User: I have a 93-residue minibinder modelled against a bacterial mobilisation domain-containing protein from Moraxella, whose sequence here may be only one domain of it.
Target sequence: MYIEHHQEKIKNHNREIQEAKSQNNHDLVRILSRKKLGIKKQRLQLSIPIYDYEYLEKLAKNSHSSIQYYTTVIILEHLYSEKRLLGNEIEVLKKSNYELYKIGVNINQIAKANNAGDMVELPINQLYNQIQKHIKVVQDLLKSSTDIY
Starting binder sequence: ESIIEEAIEALEESLYQIKLVIEALETLQDRVDKSDDPDKDEISKDIGKIIEAMEKGDSKDVLKNMEILMQRVRDSRDRRDRRDRRDRRDRRD

Here is the predicted structure of the unmutated complex.
């Protein structure tokens, strides 16, 4: 589920960063996948022992993914050694994105609302904690690809 | 299919939220530059290094410079508290 943005809070989106320099952000940009599976698809029918099917079904459920998608991820990650997100991982990333949104709004409100010269109320510890958590979420997602080896 | 699109959107949203945090830090830096804080030049420089590290995607440098800023703000607060205690003492008989 994609988090909807308020039109008023989206006004800060439209002030967008004037620079194209964001493309040099290697750590955070690396999590961005541009490729869609937009090529021709071939249906694959598999027969596996019932015991192994039940185990696969449990793994898929634990990842909040259909058995078909879970199996597709296993195959494609094996073929290409590239991380693909499961349902639960998408949920974690969306939650982390929302927390970043909240702290960004909070910093901006403090920067605009307070009197000039009053520096006491900076939420630096809160920003540090949310950035650290977001970095960890991204690193954990990338590490899952590495762990397949 | 739709879950793959959802994954791409979540990754793109992550990048967008980082850009918004950079914009918020730039606004904060402008406010610091206009402030009367005796440490404003150093605080503004610290914020600038955080912004630069975020633009480069250097996660370690982001966290390192945020720790520096946190220590500077803490030290600035402690100096202010010492002045306030001294001023109260000077008003006694």
């Amino acid at each position: 589920m994609y988090i909807e943005h308020h039109q008023e809070k989206i006004k800060n989106h439209n002030r967008e960063i004037q620079e194209a320099k964001s493309q040099n952000n290697h750590d955070l940009v690396r999590i961005l996948s541009r490729k869609k599976l937009g090529i021709k698809k071939q249906r694959l029918q598999l027969s596996i022992p019932i015991y192994d099917y039940e185990y696969l079904e449990k793994l898929a459920k634990n990842s909040h993914s259909s058995i078909q998608y879970y199996t597709t991820v296993i195959i494609l990650e094996h073929l290409y050694s590239e991380k693909r997100l499961l349902g639960n991982e998408i949920e974690v990333l969306k939650k982390s994105n929302y927390e970043l949104y909240k702290i960004g709004v909070n910093i901006n409100q403090i920067a605009k609302a307070n009197n000039a010269g009053d520096m006491v109320e900076l939420p630096i510890n809160q920003l540090y904690n949310q950035i650290q958590k977001h970095i960890k979420v991204v690193q954990d997602l990338l590490k899952s690809s590495t762990d397949i080896y | 299919e739709s879950i793959i699109e959802e994954a791409i959107e979540a990754l793109e949203e992550s990048l967008y939220q980082i850009k918004l945090v950079i914009e918020a830090l730039e606004t904060l830096q402008d406010r610091v530059d206009k402030s009367d804080d005796p440490d404003k030049d150093e605080i503004s420089k610290d914020i600038g290094k955080i912004i630069e590290a975020m633009e480069k995607g250097d996660s370690k440098d982001v966290l390192k410079n945020m720790e520096i800023l946190m220590q500077r703000v803490r030290d600035s607060r402690d100096r202010r508290d010492r002045r306030d205690r001294r001023d109260r003492r000077d008003r006694r008989d």
How does this design sit on the target?

Reply: It is a helical binder that uses mainly its first and third helices. Near the start of helix 1, I3, I4, A7 and L11 lie against target residues such as Y69, L85, I90 and L93, while E6 forms a salt bridge with the target's K94. Farther along, S14 hydrogen-bonds to H134, L28 meets I107 and L122, and R31 rests on A111 and N114. From helix 3, L63, M66, L69 and M70 cover a patch around the target's I124, Y128 and I131. The structures are computational models, and every effect on binding given here is a computed estimate that no experiment has tested.

User: Start with R31, near the end of helix 1. What does R to Q at position 31 do?

Reply: The modelled interface improves, so Q31 is carried forward in the new incumbent. R31 lay on the target's A111 and N114; Q31 only grazes I110 and M119. Its neighbours gain instead: V21 reaches L127, and L28 reaches I110 and V120. Perhaps a smaller, uncharged side chain lets the oily residues around it settle closer.

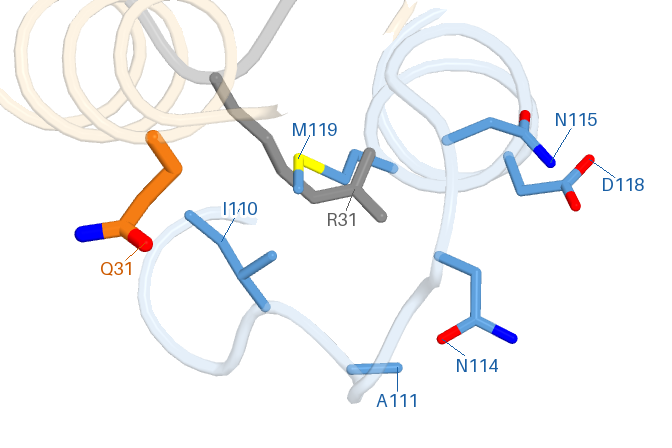
R31Q, with the old binder side chain in gray, the new one in orange and target residues I110, A111, N114, N115, D118 and M119 in blue. Throughout, dashed lines are the polar contacts of just the one model drawn; the description keeps to bonds found in a majority of the models.

User: Next, a double mutant in helix 2: I to E at position 43 and E to D at position 55. How does it compare?

Reply: It is predicted to weaken binding severely, and the incumbent stays. I43 sits against the target's A116 and V120, and E43 loses both. Position 55 touches nothing before or after. A likely reason is that a charged side chain is a poor replacement for an oily one beside alanine and valine, though the two mutations were not separated.

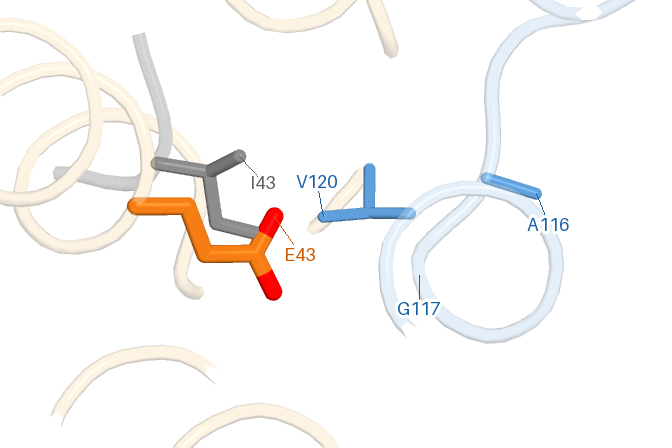
I43E, drawn with target residues A116, G117 and V120.

User: What about L to F at position 20, in helix 1, together with D to N at position 37, in the loop after it?

Reply: This mutant becomes the incumbent: the modelled interface improves, and both F20 and N37 are kept. L20 had no lasting contact, whereas F20 lies against the target's Y101, G104 and V105. D37 touched N115 and A116 and hydrogen-bonded to A116's backbone; N37 hydrogen-bonds to the target's D118 instead. The larger aromatic ring plausibly fills space that leucine left open, but the gain can't be divided between the two mutations.

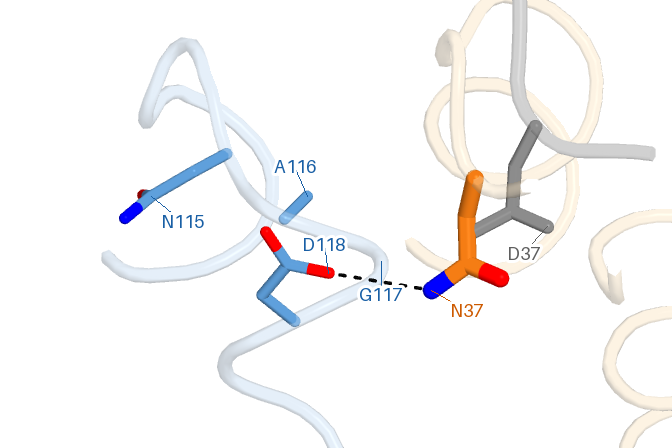
D37N, drawn with target residues N115, A116, G117 and D118.

User: Now three together: I to W at position 8 and L to I at position 28, both in helix 1, plus S to Q at position 59, at the start of helix 3.

Reply: The modelled interface deteriorates sharply, so none of the three is kept. W8 finds no more of the target than I8 did, and Q59 stays on I135 as S59 does. At position 28, leucine touches the target's I107, A111 and V120, while isoleucine misses A111. I3 also leaves L86 and I90. The contacts don't show which mutation does the damage.

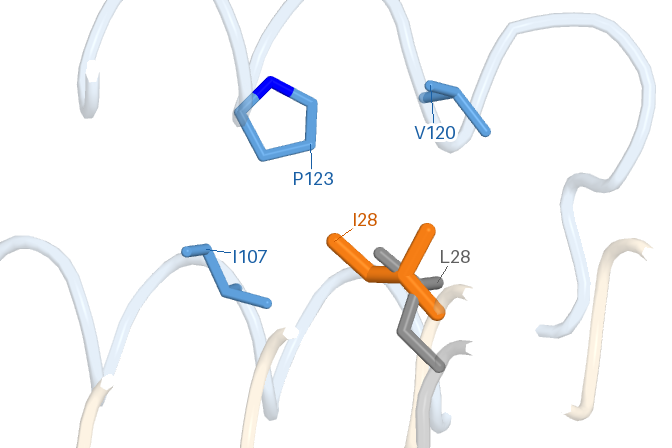
L28I, with the old binder laid onto the new pose and target residues I107, V120 and P123 drawn.

User: Try a charge reversal in helix 1: E to K at position 23.

Reply: Predicted binding is essentially unchanged, and the incumbent keeps E23. Neither side chain makes a lasting contact with the target, which probably explains why even a reversed charge matters so little here.

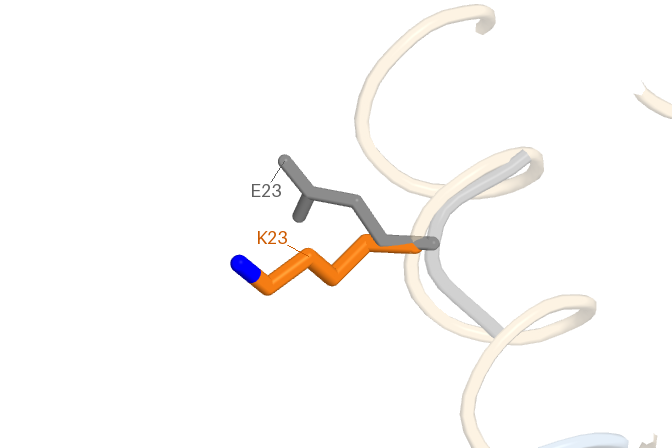
E23K, with no target residue close enough to be drawn.

User: And I to Q at position 4, near the start of helix 1, with R to V at position 74 in helix 3?

Reply: This mutant is predicted to weaken binding, and the incumbent stands. I4 rests on the target's I148; Q4 merely brushes Y69 and R84. R74 forms a salt bridge with the target's E121, which V74 cannot do. Losing an oily contact and a charge pair could both hurt, and the pair of mutations doesn't say which counts more.

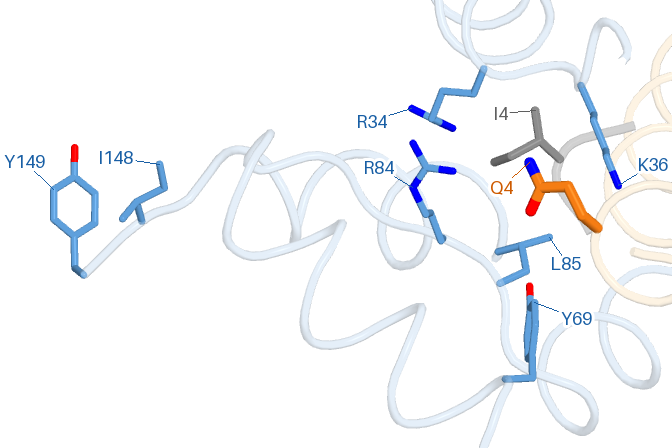
I4Q, drawn with target residues R34, K36, Y69, R84, L85, I148 and Y149.

User: Another triple: Q to R at position 17 and L to I at position 28 in helix 1, with G to V at position 57 in the loop before helix 3.

Reply: Here too the modelled interface deteriorates, and nothing is carried forward. R17 keeps the target's L100 and Y101 but loses N97. I28 keeps I107 and A111 and picks up I110, yet loses V120. V57 actually gains I135 and V138, where G57 had nothing. New contacts evidently don't guarantee a better prediction, and the source of the loss stays unresolved.

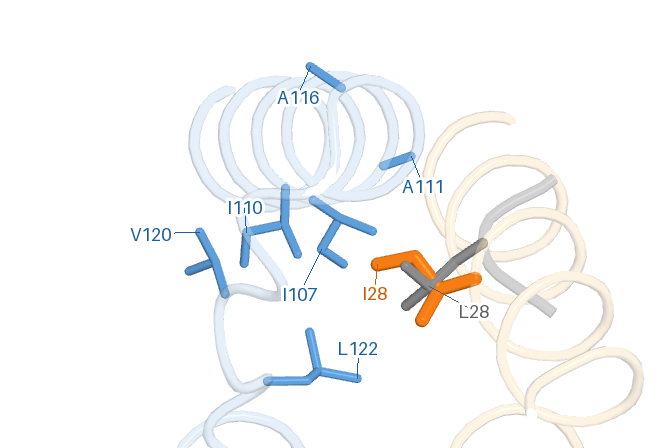
L28I, drawn with target residues I107, I110, A111, A116, V120 and L122.

User: What does E to K at position 67, in helix 3, do on its own?

Reply: Predicted binding holds level, so the incumbent keeps E67. Glutamate touches the target's Y128 and hydrogen-bonds to it; lysine stays against Y128 without that bond. The surviving contact with the tyrosine may be what makes the charge swap tolerable.

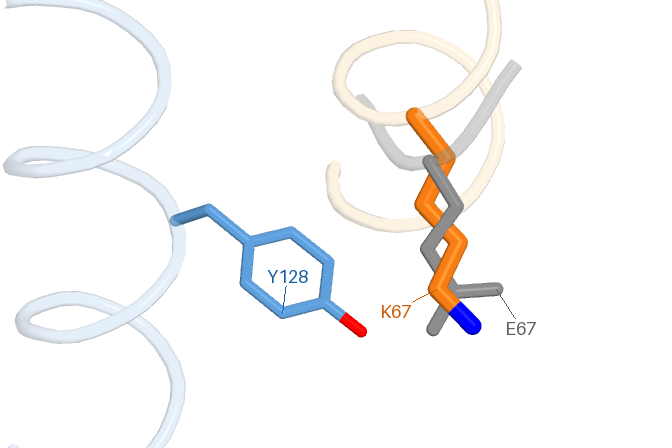
E67K, drawn with target residue Y128.

User: Then Q to E at position 31 in helix 1, with M to Y at position 66 and E to D at position 67 in helix 3?

Reply: That triple mutant is predicted to bind far more weakly, and the incumbent remains. E31 still touches the target's A111 and adds A116. Y66 keeps I124 and Y128 but loses L127, and D67 loses Y128 altogether. The shorter aspartate probably can't reach the tyrosine, but the share each mutation has in the loss is unknown.

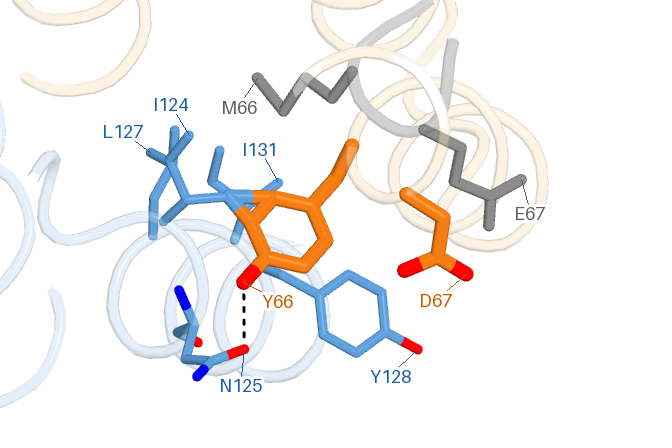
M66Y and E67D, drawn with target residues I124, N125, L127, Y128 and I131.

User: Go back to position 59, where helix 3 begins. How about S to N there, alone?

Reply: It makes no real difference to the modelled interface, and S59 remains in the incumbent. Both side chains lie against the target's I135. Swapping one small polar residue for another seems to preserve what little this position does.

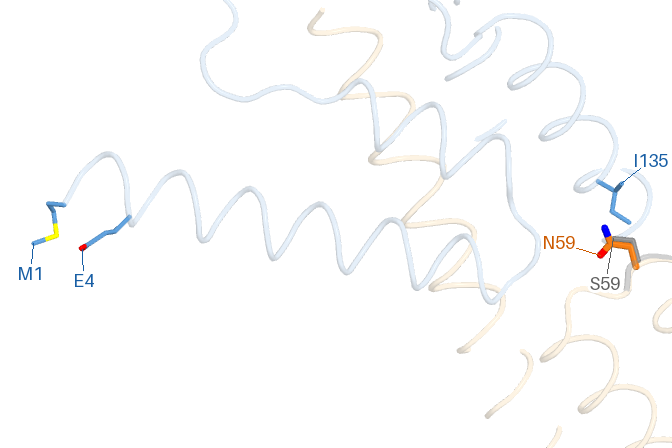
S59N, drawn with target residues M1, E4 and I135.

User: Consider E to G at position 5 in helix 1, paired with L to S at position 69 in helix 3.

Reply: The modelled interface deteriorates badly, with the binder adopting a different pose; the incumbent stays. Position 5 has no lasting contact either way. L69 covers the target's V120 and I124, and S69 covers neither. A small polar side chain is a likely culprit in that oily spot, although glycine could also disturb helix 1.

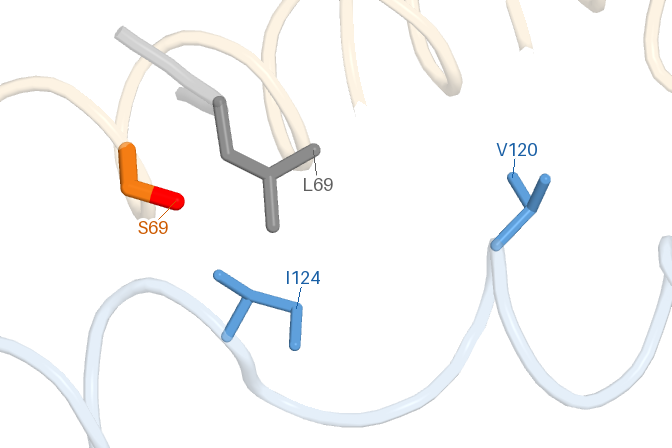
L69S, drawn with target residues V120 and I124.

User: What happens with T to N at position 27, in helix 1, plus R to V at position 80, in helix 3?

Reply: Binding is predicted to weaken, so neither mutation is kept. T27 only skims the target's N108 and A111, while N27 hydrogen-bonds to N108. Against that gain, V80 gives up R80's salt bridge with the target's D118. The lost charge pair may outweigh the new bond, but this mutant can't separate the two.

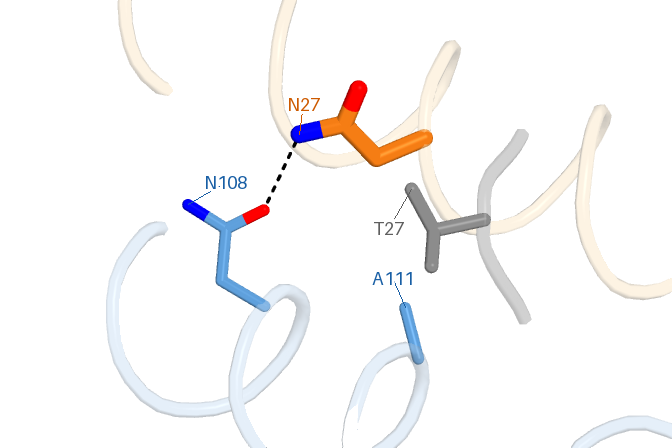
T27N, drawn with target residues N108 and A111.

User: L to I at position 28 has appeared only in company so far. What does it do by itself?

Reply: On its own it is predicted to weaken binding greatly, and L28 stays in the incumbent. I28 keeps the target's I107 but exchanges A111 and V120 for M119. The binder also shifts, with I3 leaving L86 and L11 leaving L141. Since both residues are oily and similar in size, the exact shape of the side chain probably matters here.

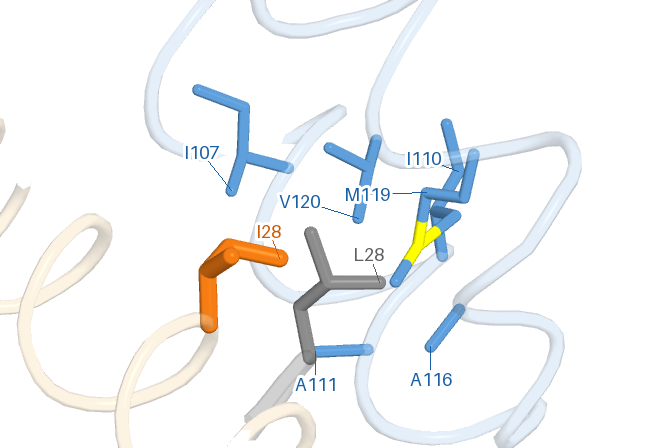
L28I, drawn with target residues I107, I110, A111, A116, M119 and V120.

User: Now S to T at position 14 and F to Y at position 20 in helix 1, with M to F at position 70 in helix 3.

Reply: This mutant fares much worse in the predictions, and the incumbent is unchanged. S14 hydrogen-bonds to the target's H134; T14 bonds to N97 instead. Y20 keeps G104 and V105 but loses Y101. F70 keeps I124 and loses N125 and Y128. A rigid ring may replace flexible methionine poorly, but the three changes can't be told apart.

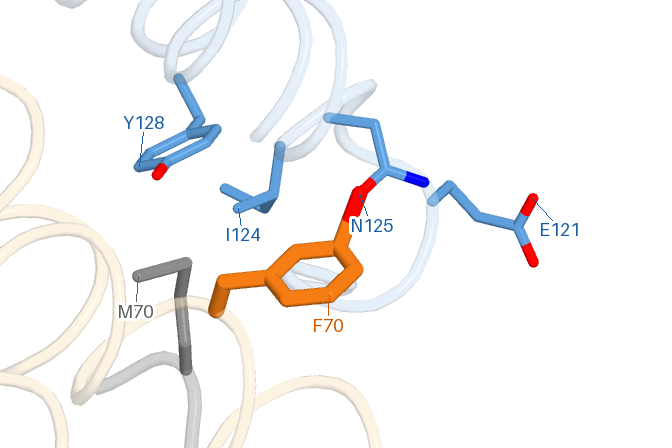
M70F, drawn with target residues E121, I124, N125 and Y128.

User: How about E to D at position 12 and L to M at position 15 in helix 1, along with L to A at position 63 in helix 3?

Reply: The modelled interface deteriorates heavily, and all three are dropped. L63 lies on the target's Y128, I131 and Q132; A63 has only faint contact with Y128 and Q132. At position 12, the binder's backbone now hydrogen-bonds to the target's K21, and M15 grazes that same lysine. Alanine is probably too small to cover the patch leucine covers, though its companions may contribute.

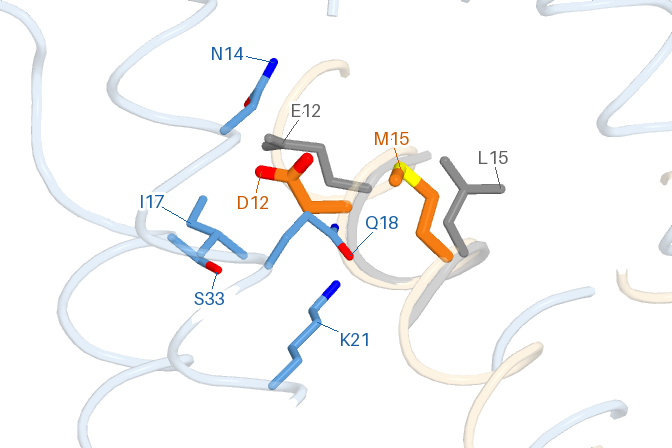
E12D and L15M, with the old binder laid onto the new pose and target residues N14, I17, Q18, K21 and S33 drawn.

User: Would a bigger oily residue suit position 28? Take L to F there, alone.

Reply: It is predicted to weaken binding greatly, so leucine stays. F28 keeps the target's A111 and reaches I110 and L122, but loses I107 and V120. The ring is probably too bulky to sit where leucine does.

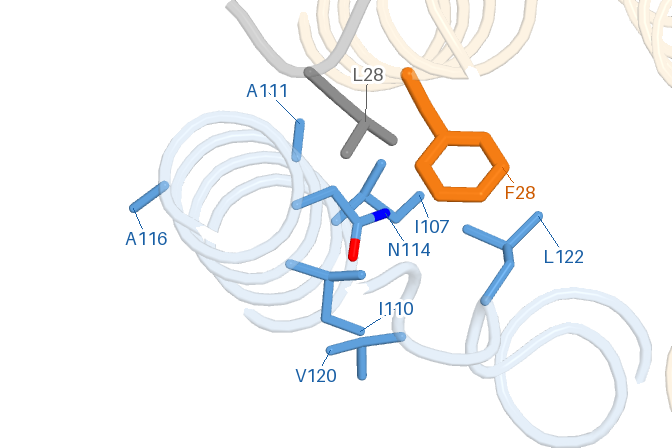
L28F, drawn with target residues I107, I110, A111, N114, A116, V120 and L122.

User: And Q to F at position 17 and L to W at position 28 in helix 1, with L to N at position 69 in helix 3?

Reply: Predicted binding drops steeply, the pose changes, and the incumbent holds. F17 leaves the target's N97, L100 and Y101 for Q130 and I131. W28 trades I107, A111 and V120 for I110, A116, M119 and I124. N69 loses V120 and I124. Tryptophan's bulk may help push the binder out of place, but any of the three could be responsible.

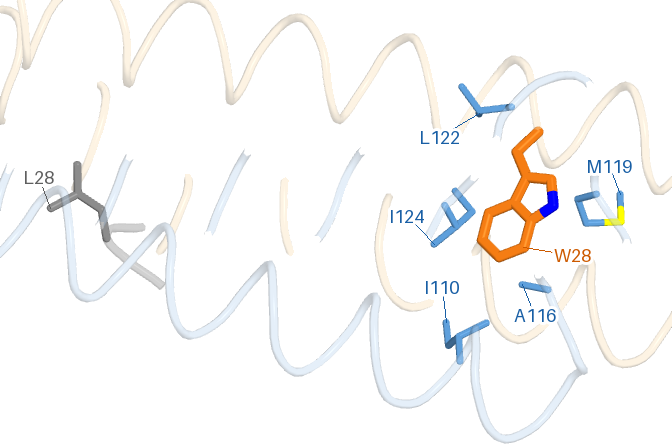
L28W, with the old binder laid onto the new pose and target residues I110, A116, M119, L122 and I124 drawn.

User: Combine T to N at position 27 in helix 1 with V to M at position 62 and E to K at position 67 in helix 3.

Reply: The modelled interface improves, and all three mutations enter the new incumbent. N27 hydrogen-bonds to the target's N108, where T27 only skimmed it. M62 rests firmly on I131, which V62 hardly met. K67 keeps both the contact and the hydrogen bond with Y128. E67K alone changed little, so the gain may owe more to N27, to M62 or to the combination.

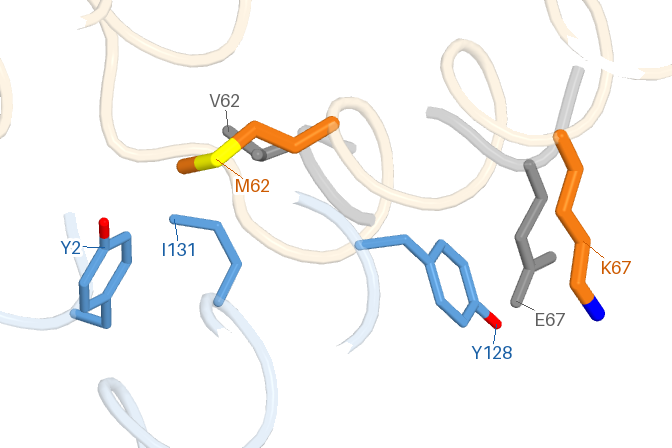
E67K and V62M, drawn with target residues Y2, Y128 and I131.

User: Which design is the overall best, and what does it carry?

Reply: It is this incumbent, with Q31, F20, N37, N27, M62 and K67. Its predicted interface is confident, and it is expected to bind much better than the starting design.
Final binder sequence: ESIIEEAIEALEESLYQIKFVIEALENLQDQVDKSDNPDKDEISKDIGKIIEAMEKGDSKDMLKNMKILMQRVRDSRDRRDRRDRRDRRDRRD

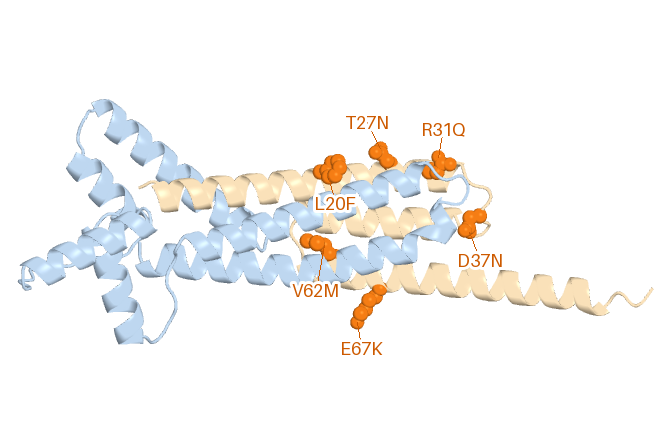
The whole final complex, with the target in pale blue, the binder in pale orange and the side chains that differ from the start as orange spheres.

User: So what does this target want from a binder?

Reply: The predictions favor two helices bearing well-fitted oily side chains, with polar and charged residues placed around them. Position 28 gives the clearest lesson: keep leucine against I107, A111 and V120, since isoleucine and phenylalanine are each predicted to do great harm alone. Position 20 appears to favor phenylalanine near Y101, G104 and V105, though it arrived with N37.

On helix 3, the predictions favor leucine at 63 and 69 and methionine at 62, 66 and 70, facing the stretch from V120 to Q132. Shrinking these residues, making them polar or swapping in a ring appears only in losing mutants, always with companions. I43 likewise looks best left oily.

For charge, keep E6 facing K94, R74 and R77 facing E121, and R80 facing D118. Removing R80 looks costly, because its partner mutation, T27N, later sits in an improved design; the case for R74 is less certain. Uncharged Q31 is favored over arginine, and asparagine seems to suit 27 and 37, where it can hydrogen-bond to N108 and D118.

Positions 23, 59 and 67 are more forgiving: E23K, S59N and E67K each change little alone. The main things to avoid are acid or small polar groups in the oily patches, and the assumption that a larger side chain, or one more contact, must help.